# Nanobody substitutions at the surface of a DJ-1/PfpI protein

The surface covered by this nanobody comprised helical segments, strand residues and adjoining loops of a DJ-1/PfpI domain-containing protein from Lactobacillaceae. All structures and effects described here were computed, and none rests on a binding measurement.

Target sequence: MEQIPADCELLILIGGNSWQIKNSVLKQLLQDRLKNNKFVGAICGAVDYLAKNGLLTNFKHTGNAQYLWKDFDQYQNKSDFLEEQTVRDHNLVTANGTAPLEFTKQVLKMIKFKNSEQIDKDIYLYEFGFYQYCQKYGNPYA

Starting nanobody: DVQLVESGGGLVQPGGSLRLSCAASESDFEHYYWAWYRQGPGEQRELVAVILSDGKTYYADSVKGRFTISRDNAKNMVYLLMSNLRPEDTAVYYCNRLLGEPWGQGTQVTVSS

The predicted pose of the binder on its target:
Amino acid sequence: MEQIPADCELLILIGGNSWQIKNSVLKQLLQDRLKNNKFVGAICGAVDYLAKNGLLTNFKHTGNAQYLWKDFDQYQNKSDFLEEQTVRDHNLVTANGTAPLEFTKQVLKMIKFKNSEQIDKDIYLYEFGFYQYCQKYGNPYA
Amino acid sequence: DVQLVESGGGLVQPGGSLRLSCAASESDFEHYYWAWYRQGPGEQRELVAVILSDGKTYYADSVKGRFTISRDNAKNMVYLLMSNLRPEDTAVYYCNRLLGEPWGQGTQVTVSS
Repeated sequence: MEQIPADCELLILIGGNSWQIKNSVLKQLLQDRLKNNKFVGAICGAVDYLAKNGLLTNFKHTGNAQYLWKDFDQYQNKSDFLEEQTVRDHNLVTANGTAPLEFTKQVLKMIKFKNSEQIDKDIYLYEFGFYQYCQKYGNPYA
Repeated sequence: DVQLVESGGGLVQPGGSLRLSCAASESDFEHYYWAWYRQGPGEQRELVAVILSDGKTYYADSVKGRFTISRDNAKNMVYLLMSNLRPEDTAVYYCNRLLGEPWGQGTQVTVSS
């Protein structure tokens, strides 16, 4: 049995008041991760932090709203913003705060947690519930 | 929910040393990044050190070379060894998962002659 590979390591950044903490160490860590093709996911206010610190450079991305970043001097790739619930570009997944299930689906696919079809089924269960799941896929516990 | 108990703070003279400890009731402790934060009087909470699941560490410039973060995955413990302490290191120190909530009560470190 192989041990869990180091390349499966994932960093998930979730929005909240913690983004108001003085976080120069976090910028260093995130720069290193993105430069070394390590997986990063960011949703809601966490994407604002990435934009403010110039960490979205060279990545297609989304977020809560691009106009919130008008005064972010380090945010320079405005044309890479896509008005979608979630955007994956290489090792980065970004998402609007209203899209936690789509965010989760894209992150799981990025890290290849399961095959893509099983991930779709798992997310469908959480989105539409047990009874609609059974109608489409059958009872998963039978 | 995670419970966090910080300890090891106290009054120390400039140039002194302290070792802070953090007991975390986290069932998946070894797969998280852990961090120490501090908050001085009237200041924002500052992230001062991070230790990754593979043991790599990051430090704020103000503490590099003086502070050492470490972890013990078998005991669910995080530590901060503080050396050559300065009056500006006076703060309440908190541990948490990187970007985690909620917060413990913290441990007071006071550096004063």

Residues are numbered sequentially along each chain, without an antibody scheme. Initially, the binder's framework lay against target residues Gln20 to Lys22, CDR1 and CDR2 met the helix bearing Leu29, Asp32 and Arg33, and CDR3 reached Trp19 and Leu26. Each candidate was compared with its parent sequence, the best design up to that point.

## 1. S53V, Y58Q and E101R

Against the target, the S53V/Y58Q/E101R form was predicted to perform far worse than the parent sequence. Tyr58 in CDR2 had packed against target Gln28, Leu29 and Asp32 and hydrogen-bonded to Asp32, whereas Ser53 and Glu101 made little or no contact. No reliable complex emerged, so blaming the lost ring is only an inference.

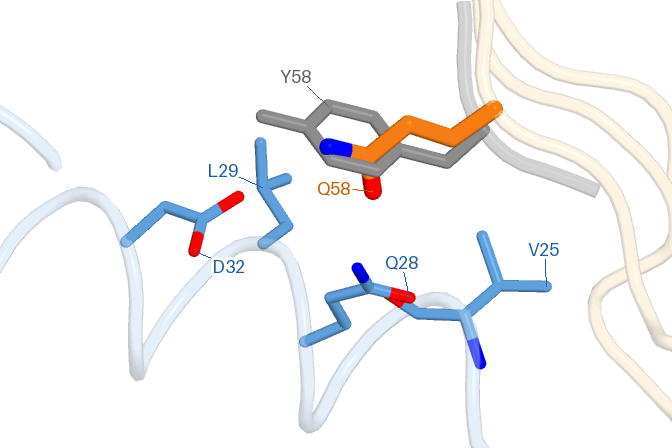
Y58Q beside target Gln28, Leu29 and Asp32, with the old side chain gray, the new one orange and target residues blue. Throughout, dashed lines are the polar contacts of just the one model drawn; the text goes by what most predictions agree on, which may be fewer bonds.

## 2. L98A and L99M

Variant L98A/L99M was computed to be affinity-lowering. In CDR3, Met99 preserved the leucine's packing against target Trp19 and Leu26, but Ala98 gave up light contact with Leu26 and Leu29. Reduced hydrophobic coverage or methionine's flexibility may have been responsible.

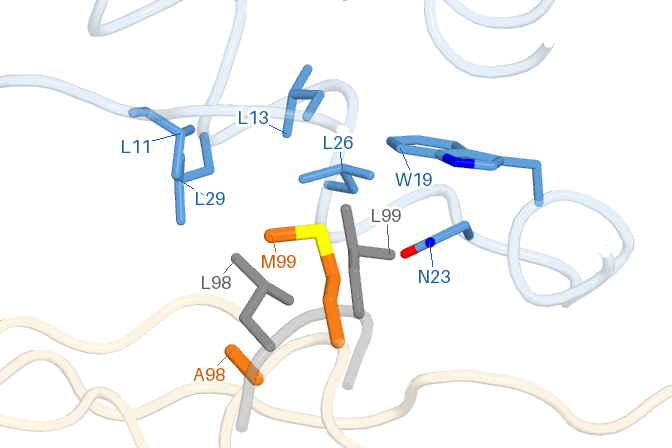
L98A and L99M near target Trp19, Leu26 and Leu29.

## 3. D28L, H31R and Y33W

Together, the CDR1 substitutions D28L, H31R and Y33W were predicted to roughly preserve affinity, and the parent sequence was retained. Trp33 covered target Leu11 and Leu29 as tyrosine had, while packing replaced the hydrogen bond to Arg33. Arg31 only grazed the target and Leu28 made no lasting contact. Position 33 apparently tolerated a larger ring.

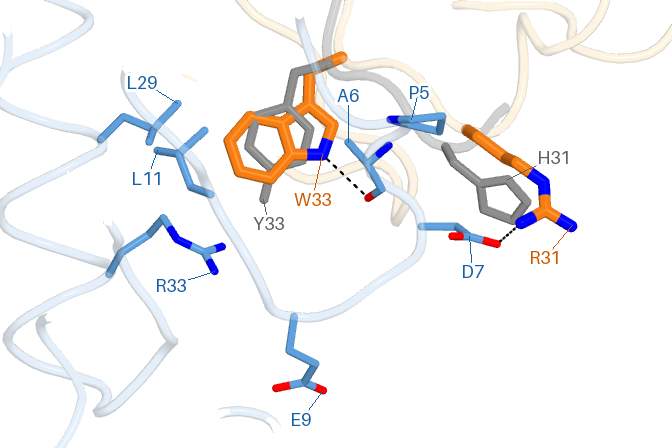
Y33W and H31R near target Asp7, Leu11, Leu29 and Arg33.

## 4. Y58K and E101R

Y58K with E101R, the model suggested, could render the binder less potent at binding than the parent sequence. Lys58 formed a salt bridge with target Asp32, but the ring's packing and binder Lys56's own bridge to Asp32 disappeared. Arg101 made no stable contact. One bridge had seemingly replaced another at the expense of packing, and new contacts with target Glu2 and Pro5 did not compensate.

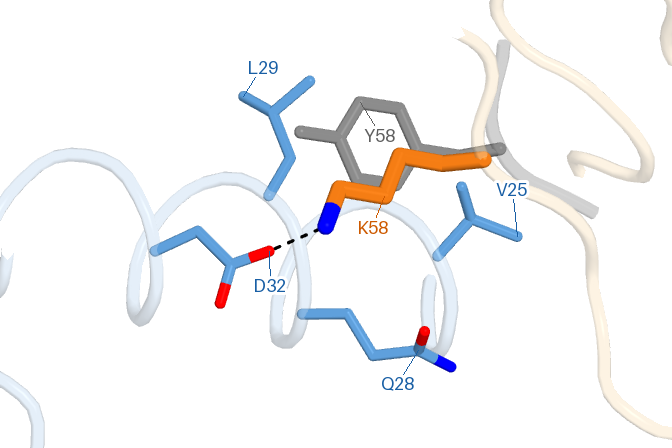
Y58K beside target Gln28, Leu29 and Asp32.

## 5. Y33F and D54R

Given Y33F and D54R, the candidate was expected to surpass the parent sequence in binding. Asp54 in CDR2 had made no lasting contact; Arg54 formed a salt bridge with target Asp7, hydrogen-bonded to the Ala6 backbone and engaged Glu9. Phe33 packed against Glu9 and Leu11, giving up the hydrogen bond to Arg33. A positive charge plausibly suited this acidic loop, although neither substitution was tested alone. Both were carried into the new parent sequence.

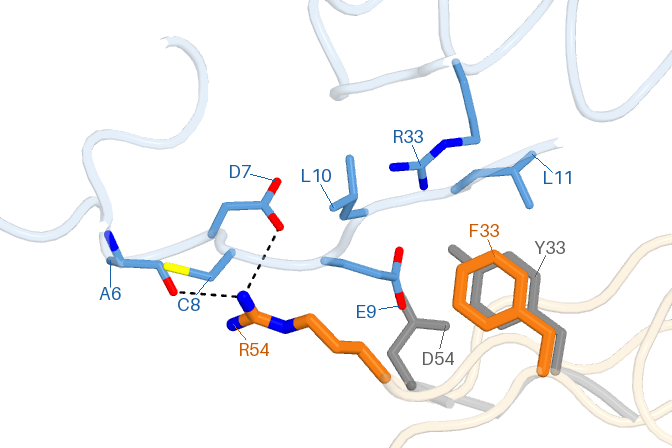
Y33F and D54R beside target Ala6, Asp7, Glu9 and Leu11.

## 6. K56N and L99W

The K56N/L99W form performed worse than the parent sequence in the binding prediction. Asn56 lost the salt bridge to target Asp32. Trp99 retained target Leu26 but exchanged Trp19 for Leu13, Ser18 and Asn23, so a broader footprint did not rescue the pair.

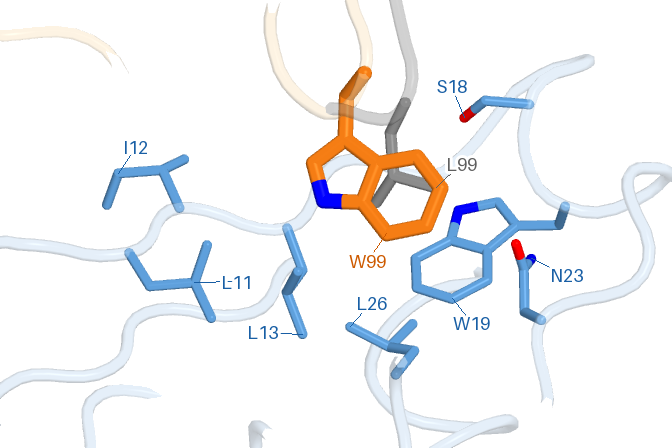
L99W among target Leu13, Ser18, Trp19, Asn23 and Leu26.

## 7. S53G and Y58R

Variant S53G/Y58R was classed by prediction as strongly affinity-lowering. It removed both the serine hydroxyl that now bonded to target Glu9 and the ring that lay against the helix. With no dependable binding arrangement, the two losses could not be separated.

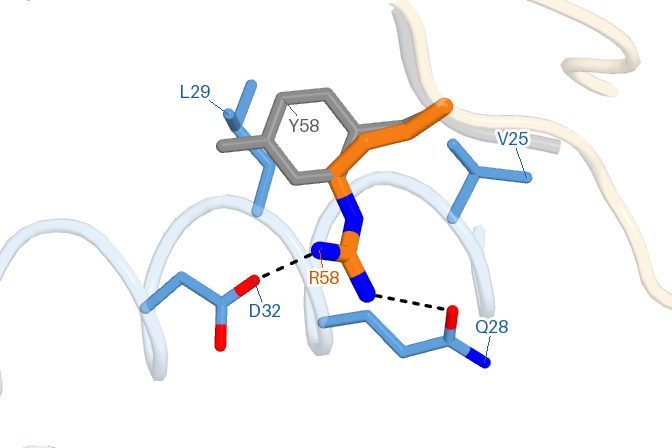
Y58R near target Gln28, Leu29 and Asp32.

## 8. S53N, R54V and K56S

S53N, R54V and K56S, compared with the parent sequence, were predicted to reduce affinity. Asn53 lost the hydrogen bond to target Glu9, Val54 merely brushed that residue, and Ser56 no longer engaged Asp32. The likely cost was CDR2's electrostatic match to the target's acidic side chains.

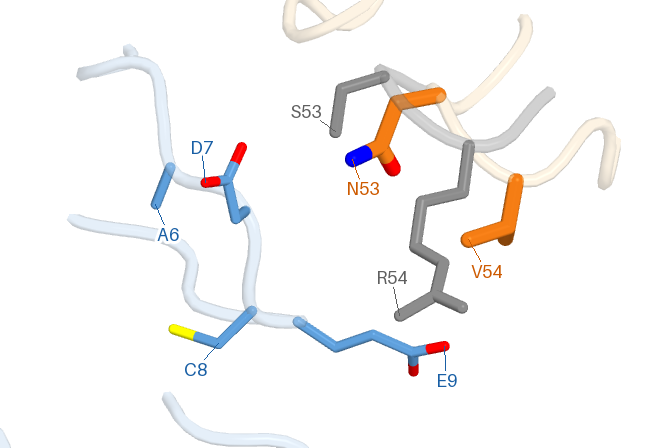
R54V and S53N beside target Ala6, Asp7 and Glu9.

## 9. F33L, L52Y and R54Y

F33L, L52Y and R54Y appeared in the model to render the binder far less potent at binding. Leu33 lost target Leu11, and Tyr54 abandoned the acidic loop. Tyr52 left Glu9 to pack against Leu29 and hydrogen-bond to Arg33, gains that were apparently insufficient.

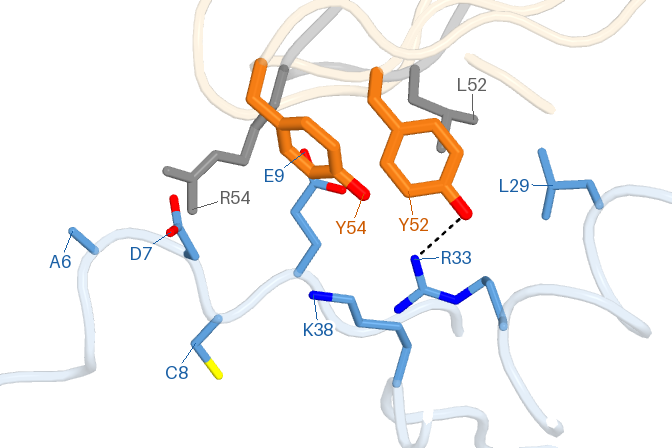
R54Y and L52Y near target Asp7, Glu9, Leu29 and Arg33.

## 10. F33L and R54L

Given F33L and R54L, the candidate was expected to fall far short of the parent sequence in binding. Leu33 only skimmed target Glu9 and Leu11, perhaps lacking the ring's reach and flat face. Leu54 rested against Asp7 but could not reproduce arginine's salt bridge.

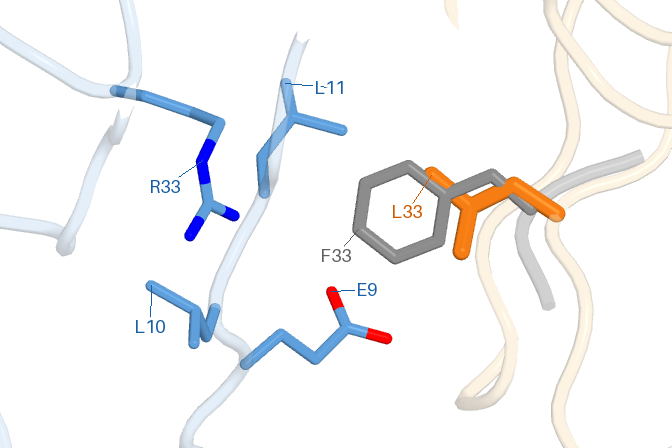
F33L beside target Glu9, Leu11 and Arg33.

## 11. R54I and K56G

The R54I/K56G form was modelled as binding less well than the parent sequence. Ile54 kept only packing against target Glu9, and Gly56 lost Asp32, removing both residues' salt bridges. The decline was milder than in candidate 10, hinting that F33L had contributed there.

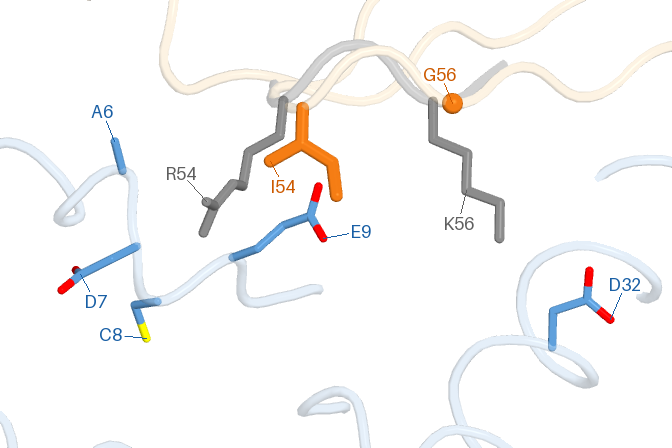
R54I and K56G near target Asp7, Glu9 and Asp32.

## 12. F33L and S53Y

Variant F33L/S53Y was computed to be strongly affinity-lowering. Leu33 made only marginal contact with target Leu11. Tyr53 hydrogen-bonded to the Cys8 backbone instead of Glu9, while binder Arg54 lost its hold on Glu9. Every candidate bearing F33L had declined sharply, although always alongside other substitutions.

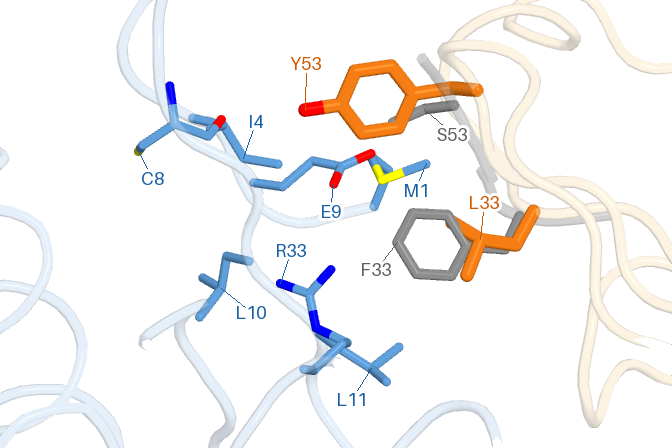
F33L and S53Y near target Cys8, Glu9 and Leu11.

## 13. S53D, K56N and Y58Q

S53D, K56N and Y58Q were together predicted to reduce affinity greatly, and the binder could not be placed reliably. Asp53 put a negative charge where serine had bonded to target Glu9, while the other substitutions removed both partners of Asp32. Repulsion and lost anchoring were plausible causes.

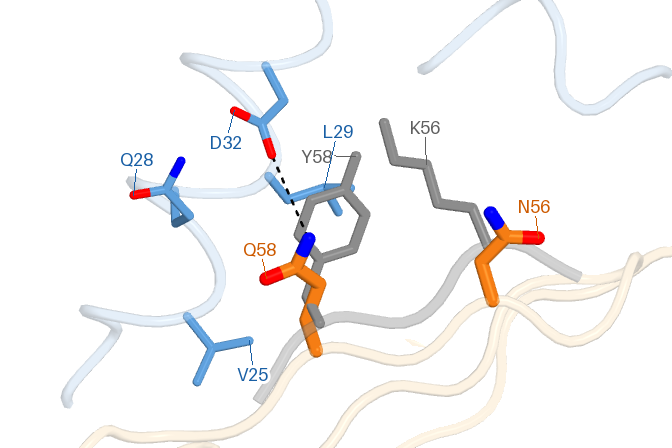
Y58Q and K56N near target Gln28, Leu29 and Asp32.

## 14. R54G and L99T

By prediction, R54G with L99T rendered the binder less potent at binding. Gly54 retained only faint contact with target Glu9, and the small, polar Thr99 lost Trp19 and Leu26. Binder Gln44 also released Gln20 and Lys22, suggesting that the effects spread to the framework.

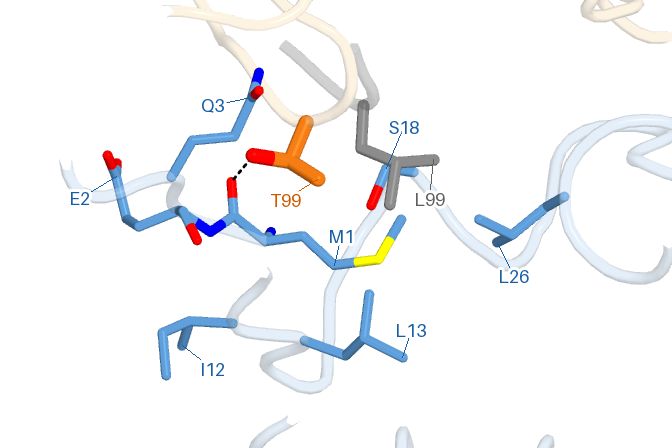
L99T near target Ile12, Ser18 and Leu26.

## 15. V50A, S53E and Y58V

Given V50A, S53E and Y58V, binding was expected to fall well below that of the parent sequence. Both valine 50 and tyrosine 58 had packed against target Leu29 and were now shortened, while Glu53 risked repelling Glu9. No trustworthy complex was available to test these explanations.

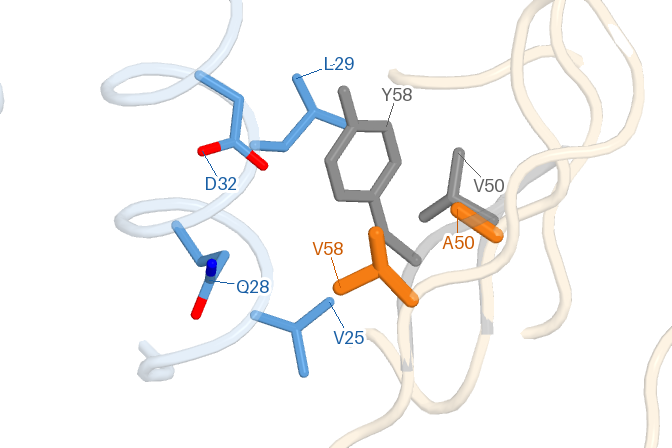
Y58V and V50A near target Val25, Gln28, Leu29 and Asp32.

## 16. V50A, L52E and Y58F

Against the target, the V50A/L52E/Y58F form was predicted to perform better than the parent sequence. Glu52 kept leucine's packing against target Glu9 and added salt bridges to Arg33 and Lys38, which presumably outweighed the nearby negative charges of Glu9 and Asp32. Phe58 still packed against Gln28, Leu29 and Asp32, suggesting that the ring mattered more than its hydroxyl. Ala50 only grazed the helix, while binder Phe33 gained Leu29 and Arg33. All three substitutions were carried forward, their individual contributions unresolved.

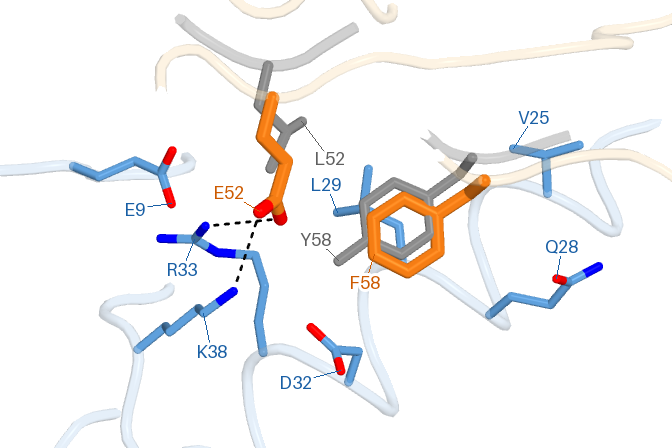
Y58F and L52E among target Glu9, Gln28, Leu29, Asp32, Arg33 and Lys38.

## 17. E52Q and F58I

Variant E52Q/F58I was modelled as strongly affinity-lowering. Neutral Gln52 hydrogen-bonded to target Arg33 but forfeited the salt bridges. Ile58 contacted Val25 in place of Asp32, and binder Tyr59 lost its backbone hydrogen bond to Gln28. Both charge and ring shape may have mattered.

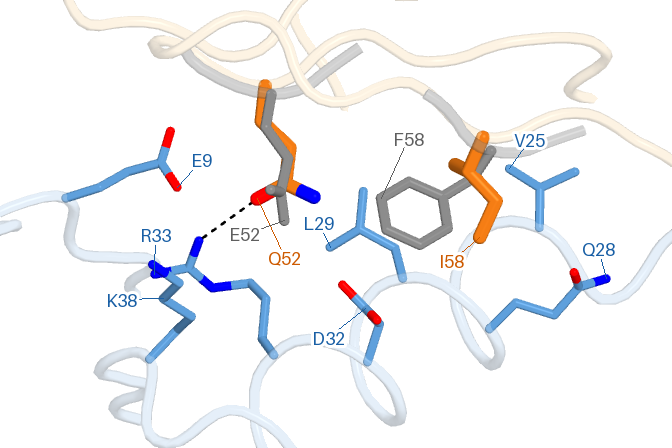
E52Q and F58I near target Val25, Asp32, Arg33 and Lys38.

## 18. A50I and L98M

A50I and L98M, compared with the parent sequence, were predicted to reduce affinity. Ile50 packed more fully against target Val25 and Leu29, as did Met98 against Leu11 and Leu26. These added contacts did not explain the decline.

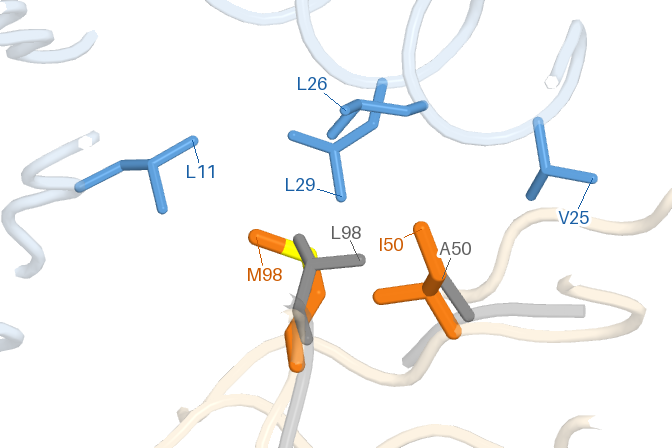
L98M and A50I beside target Leu11, Val25, Leu26 and Leu29.

## The resulting design and the target's preferences

Candidate 16 was the best overall, carrying Y33F, V50A, L52E, D54R and Y58F. It was predicted to bind far better than the starting nanobody, with moderate confidence in the modelled interface.

Final nanobody: DVQLVESGGGLVQPGGSLRLSCAASESDFEHYFWAWYRQGPGEQRELVAAIESRGKTFYADSVKGRFTISRDNAKNMVYLLMSNLRPEDTAVYYCNRLLGEPWGQGTQVTVSS

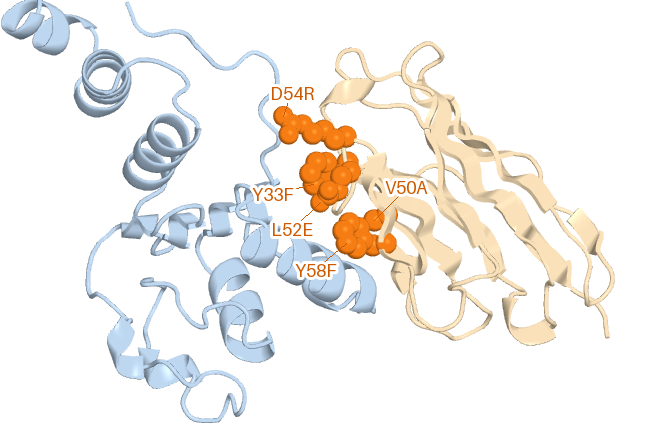
The final complex, with the target pale blue, the binder pale orange and side chains that differ from the start as orange spheres.

Although substitutions were always tested in groups, the predictions favored aromatic rings at binder position 33, over target Leu11 and Leu29, and position 58, against Gln28, Leu29 and Asp32. They also favored a CDR2 matched to local charge: Glu52 toward target Arg33 and Lys38, Ser53 bonding to Glu9, Arg54 toward Asp7, and Lys56 toward Asp32. Leucines at binder positions 98 and 99 suited the hydrophobic patch around target Leu26, and alanine sufficed at 50. Framework contacts around target Gln20 to Lys22 completed the interface but were never varied directly.

The predictions disfavored candidates that lost either ring, neutralized the charges at 52, 54 or 56, replaced Ser53, or added hydrophobic bulk at 50 or 99.